The target was CsoR, a copper-sensing transcriptional repressor from the Terrabacteria group. The site lay along its C-terminal helices, a hydrophobic surface edged with polar residues.

Target sequence: MECCSNYNKNEKYKKTKRSDEDKNKLVTRINKLIGQMNGIKKMIEDDRYCDDILIQLSAIDKSIKSLANVILDNHMHTCLIENIENGNYEVINEIIDLFKRFQ

The starting design was a helical minibinder of 81 residues: SPEEEEDRALAKEIVGNLMYLKGSDIILKAVIQFVKILAMVMTLEQLKAFLEELEKADQSNPVVRAAIEEAKRKIEEKERQ

Structures and binding outcomes alike were predictions, with no experimental measurements behind them. Each trial edited the parent, the best design up to that point.

## Trial 1: Glu13Tyr, Ile27Gly, Gln33Tyr

The binder's Glu13 hydrogen-bonded to target Asn93, Ile27 rested against target Phe99 and Gln103, and Gln33 grazed target Asp73 and Met76. Predicted binding was greatly reduced, and the complex could not be modelled reliably. Glycine may have removed useful packing and loosened helix 2, though either tyrosine could have contributed.

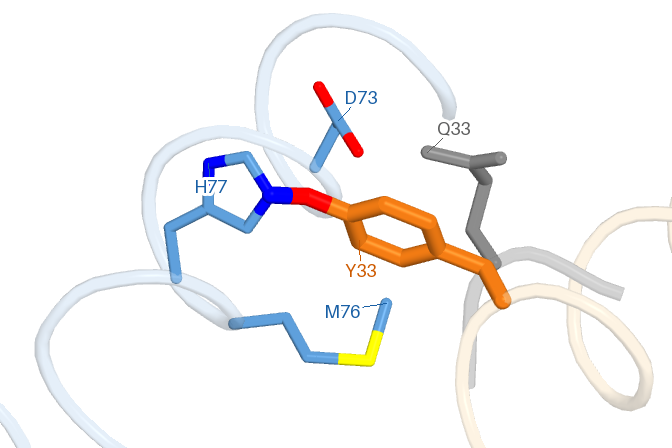
Gln33Tyr beside target Asp73, Met76 and His77, with the old side chain gray, the new one orange and target residues blue. The close-ups each come from a single predicted structure, whose polar contacts are dashed; the text counts only contacts that most of the models share.

## Trial 2: Ala30Pro, Gln33His, Phe34Ile

The binder's Ala30 touched target Phe99, Gln33 skimmed the surface, and Phe34 reached target Met76, Leu80, Ile92, Ile95, Ile96 and Phe99. These edits reduced predicted binding. Ile34 kept only Met76 and Phe99, while Pro30 held its contact but probably strained the helix. Those costs apparently outweighed a new hydrogen bond from His33 to target Asp73.

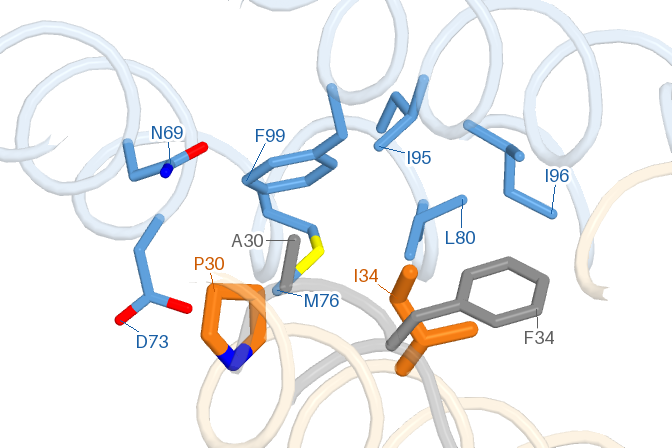
Phe34Ile and Ala30Pro, with target residues including Met76, Leu80, Ile96 and Phe99.

## Trial 3: Ile26Phe, Ile37Val

The binder's Ile26 lay against target Lys65 and Asn69, with a backbone hydrogen bond to the latter. Ile37 met target Met76, His77, Leu80 and Ile81. Predicted binding improved, and this design became the parent. Phe26 lost the hydrogen bond but added target Ala68, Leu72 and Phe102, while Val37 kept isoleucine's partners. The ring's wider hydrophobic coverage was the likelier cause, although neither edit was tested alone.

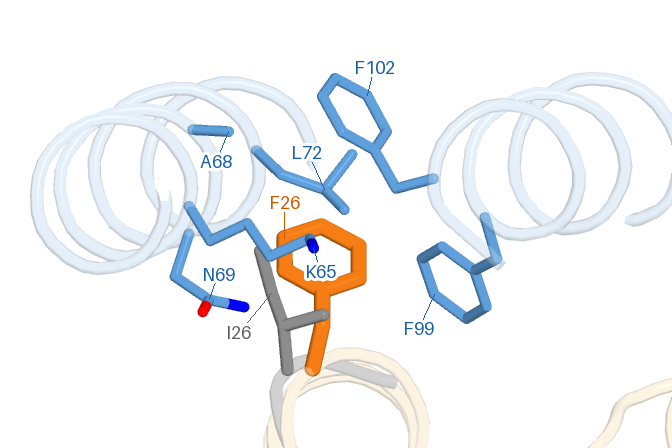
Ile26Phe among target Lys65, Ala68, Asn69, Leu72, Phe99 and Phe102.

## Trial 4: Tyr20Gly, Ser24Thr, Phe34Leu

In the parent, Tyr20 brushed target Gln103, loop residue Ser24 had no lasting contact, and Phe34 occupied the central hydrophobic patch. The result was improved predicted binding, so all three edits were carried forward. Thr24 now leaned on Gln103, Gly20 remained marginal, and Leu34 kept target Met76, Ile96 and Phe99 while losing Leu80 and Ile92. Threonine's extra methyl may have helped, but the contacts did not fully explain the gain.

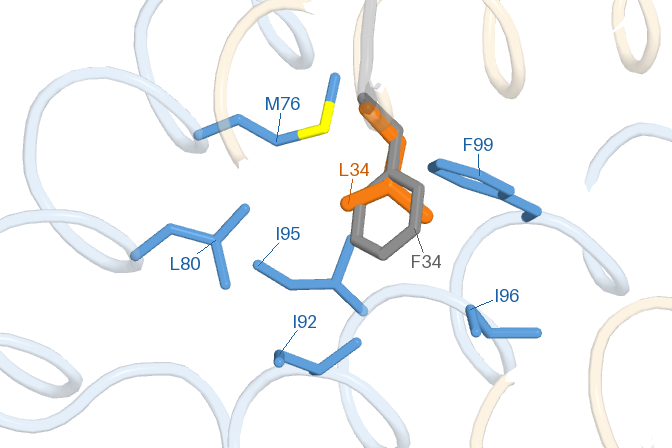
Phe34Leu facing target Met76, Leu80, Ile92, Ile95, Ile96 and Phe99.

## Trial 5: Glu13Gln, Ile27Val, Leu34Asn

The binder's Glu13 bonded to target Asn93, while Ile27 and Leu34 shared target Phe99. Predicted binding was sharply reduced, with no dependable placement of the binder. The chief suspect was Asn34, whose amide would be costly to bury against hydrophobic side chains.

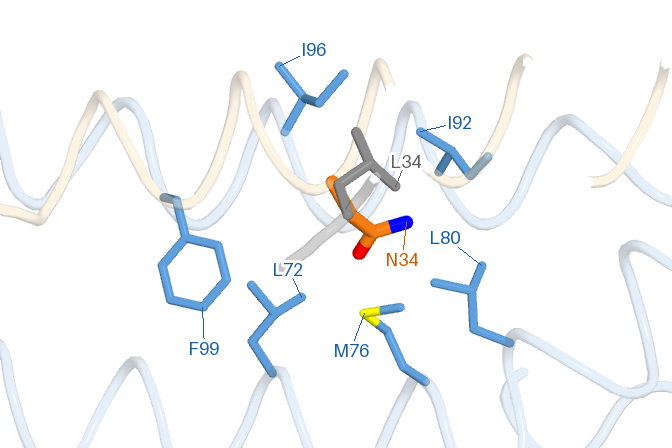
Leu34Asn, with target residues including Met76, Ile96 and Phe99.

## Trial 6: Thr24Tyr, Phe26Asp

The binder's Thr24 touched target Gln103, and Phe26 covered the patch around target Leu72 and Phe102. A large reduction in predicted binding followed, leaving the pose uncertain. Aspartate probably suited that nonpolar patch poorly, and tyrosine may have crowded the loop.

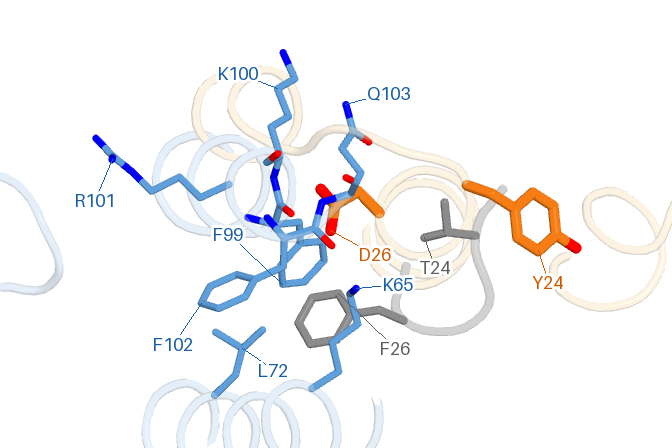
Phe26Asp and Thr24Tyr overlaid on the parent's pose, near target Leu72, Phe102 and Gln103.

## Trial 7: Ile14Pro, Gln33Glu

The binder's Ile14 sat against target Ile92, and Gln33 against target Asp73. Predicted binding was greatly reduced, and no trustworthy complex emerged. Proline, lacking a backbone NH, may have disrupted helix 1, while glutamate could have repelled Asp73.

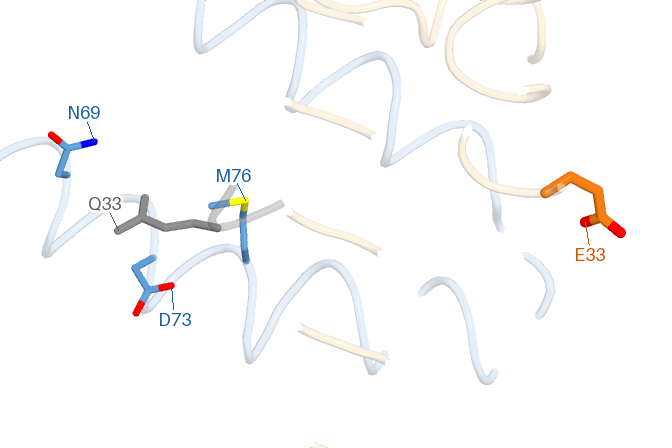
Gln33Glu overlaid on the parent's pose, beside target Asn69, Asp73 and Met76.

## Trial 8: Ala30Leu, Gln33Lys

The binder's Ala30 contacted target Phe99, a helical turn from where Gln33 met target Asp73. Together the edits reduced predicted binding. Lys33 formed a salt bridge with Asp73 and Leu30 gained target Leu72, but binder Phe26 lost Leu72 and Thr24 left target Gln103. The larger leucine may have displaced its neighbour.

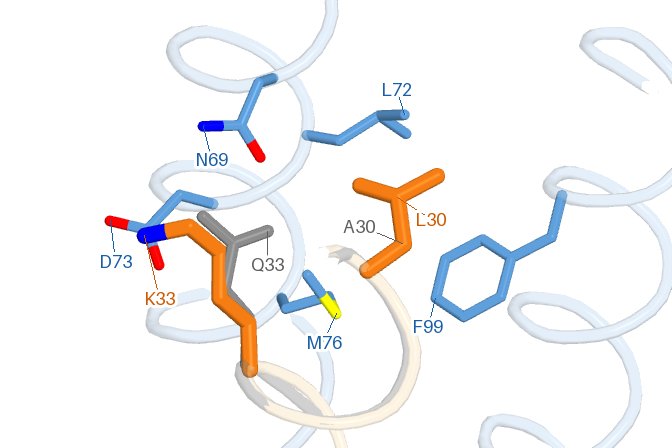
Ala30Leu and Gln33Lys, with target residues including Leu72, Asp73 and Phe99.

## Trial 9: Glu6Ala, Glu69Ala, Arg80Lys

The binder's Glu6, in helix 1, and its Glu69 and Arg80, in helix 4, made no persistent target contact. Predicted binding was essentially unchanged, and the parent was kept. The replacements also stayed clear of the target, presumably explaining their small effect.

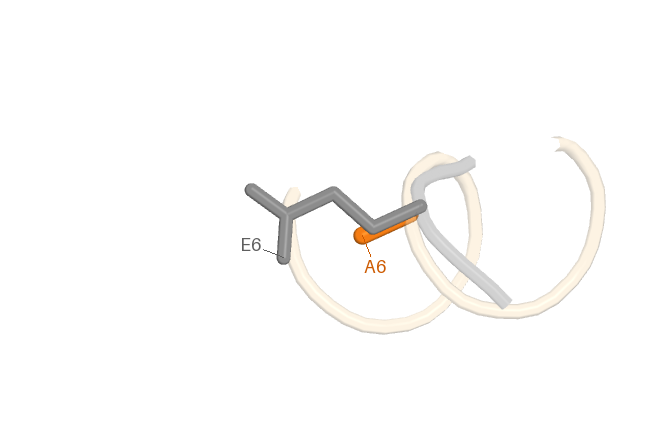
Glu6Ala, with no target residue near enough to draw.

## Trial 10: Lys29Tyr, Val37Arg

The binder's Lys29 rested on target Asn69, and Val37 nestled among target Met76, His77, Leu80 and Ile81. Predicted binding was strongly reduced. Tyr29 kept Asn69. Arg37 gained a salt bridge to target Asp73 and a hydrogen bond to His77, but lost valine's hydrophobic partners. The polar bonds probably could not repay that packing.

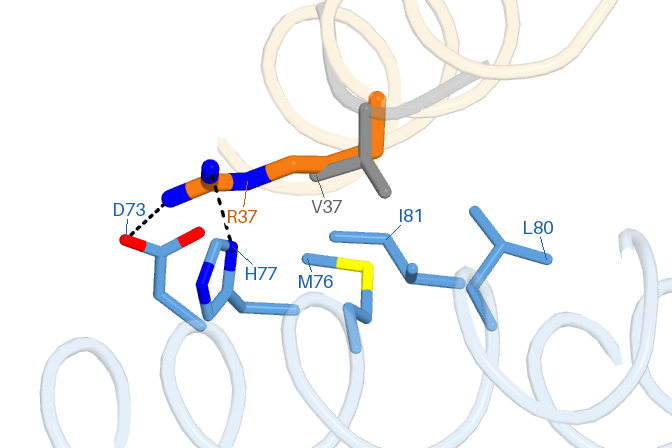
Val37Arg among target Asp73, Met76, His77, Leu80 and Ile81.

## Trial 11: Glu13Gln, Asn17Phe, Gln46Leu

The binder's Glu13 and Asn17 hydrogen-bonded to target Asn93, and Gln46, in helix 3, grazed target Tyr89. The edits left predicted binding about unchanged and were not kept. Both bonds disappeared, Phe17 lay against target Asn93 and Ile96, and Leu46 stayed peripheral. Perhaps those bonds were worth little, or the ring compensated.

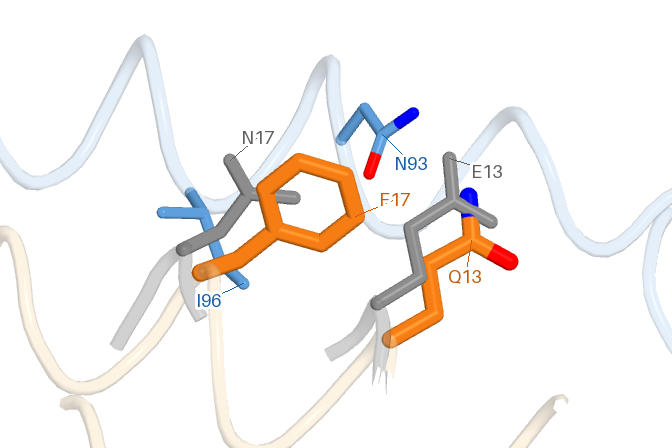
Asn17Phe and Glu13Gln beside target Asn93 and Ile96.

## Trial 12: Gly20Gln, Phe26Tyr, Val31Tyr

The binder's Gly20 skimmed target Lys100 and Gln103, Phe26 covered the patch at target Leu72, and Val31 touched target Phe99. Predicted binding was reduced severely. Without a reliable pose the cause was unclear, but Tyr26 may have buried an unpaired hydroxyl, or Tyr31 may have been too bulky.

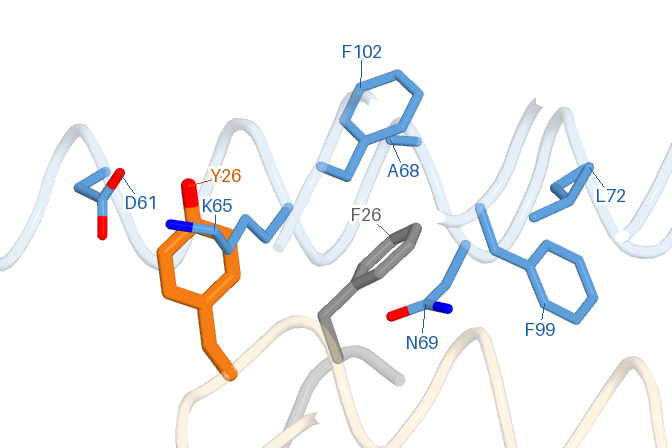
Phe26Tyr overlaid on the parent's pose, near target Lys65, Ala68, Leu72 and Phe102.

## Trial 13: Leu21Tyr, Gln33Leu

In the binder's loop, Leu21 contacted target Ile96, Phe99 and Lys100; in helix 2, Gln33 met target Asp73. This pair reduced predicted binding. Tyr21 hydrogen-bonded to the backbone of Ile96 and Lys100, and Leu33 added target Met76, yet binder Lys22 and Thr24 both lost target Gln103. Accommodating the ring may have shifted the loop.

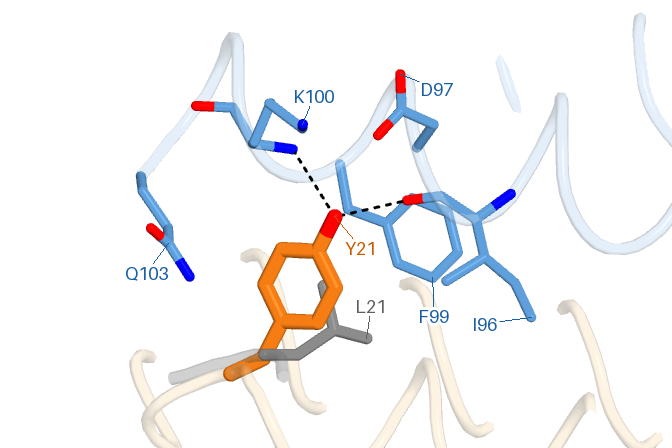
Leu21Tyr beside target Ile96, Asp97, Phe99, Lys100 and Gln103.

## Trial 14: Leu10Phe, Met40Ser

The binder's Leu10 leaned on target Tyr89, and Met40 on target His77. Predicted binding was reduced. Phe10 added target Ile92, whereas Ser40 only brushed target Ile81. Losing methionine's reach plausibly cost more than the ring supplied.

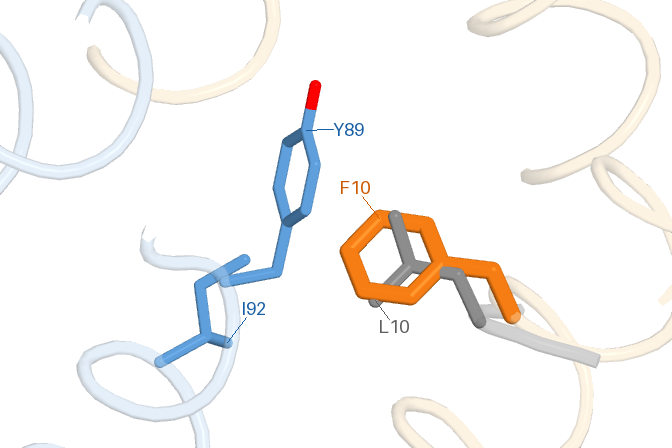
Leu10Phe next to target Tyr89 and Ile92.

## Trial 15: Leu21Trp, Lys22His, Ile27Thr

The binder's Leu21 and Ile27 both touched target Phe99, and Lys22 made a backbone hydrogen bond to target Gln103. The variant showed reduced predicted binding. His22 kept that bond and Trp21 added one to the backbone of target Ile96, but Thr27 and binder Val31 lost Phe99. Binder Phe26 traded target Leu72 for Phe99, and Thr24 lost Gln103, suggesting an unfavourable repacking.

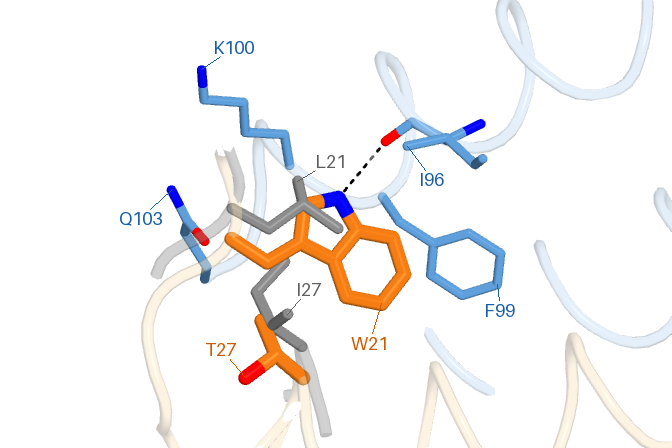
Leu21Trp and Ile27Thr around target Ile96, Phe99, Lys100 and Gln103.

## Trial 16: Thr24Ser, Phe26Ile, Val37Ile

These edits restored starting residues where binder Thr24 met target Gln103, Phe26 covered target Leu72 and Phe102, and Val37 reached target Leu80 and Ile81. Predicted binding was reduced. Ser24 lost its contact, Ile26 retained only target Asn69, and Ile37 lost Ile81. This again suggested a role for the ring at position 26, without isolating it.

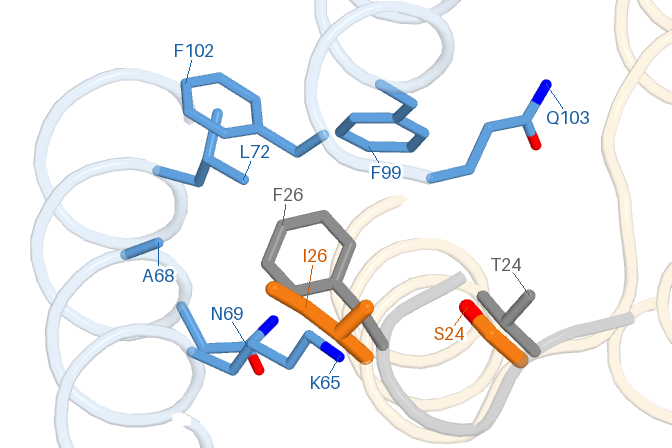
Phe26Ile and Thr24Ser, with target residues including Asn69, Leu72, Phe102 and Gln103.

## The resulting design

The best design came from trial 4 and carried Tyr20Gly, Ser24Thr, Ile26Phe, Phe34Leu and Ile37Val. Its predicted binding was greatly improved over the start, with a confidently modelled interface.

Final sequence: SPEEEEDRALAKEIVGNLMGLKGTDFILKAVIQLVKVLAMVMTLEQLKAFLEELEKADQSNPVVRAAIEEAKRKIEEKERQ

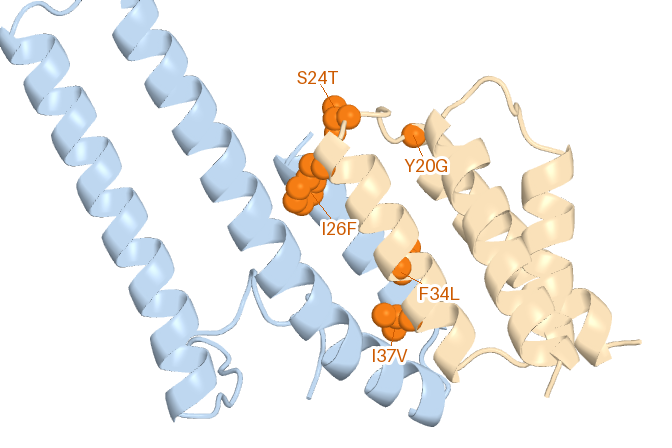
The final complex, with the target pale blue, the binder pale orange and side chains that differ from the start as orange spheres.

The predictions favoured a hydrophobic face on binder helix 2: phenylalanine at 26 against target Ala68, Leu72 and Phe102, leucine at 34 against target Met76, Ile96 and Phe99, and valine at 37 against target Leu80 and Ile81. Binder Ile27, Ala30 and Val31 surrounded target Phe99, and Met40 reached target His77. Helix 1 added nonpolar contacts through Leu10, Ile14 and Leu18, while the loop fared best with Leu21 and with Lys22 and Thr24 against target Gln103.

Because edits came in groups, individual preferences remained inferences. The predictions disfavoured designs with helical prolines, polar replacements at binder positions 26, 27, 34 or 37, or extra bulk at 21, 30 or 31. New salt bridges and hydrogen bonds did not rescue variants that gave up existing packing.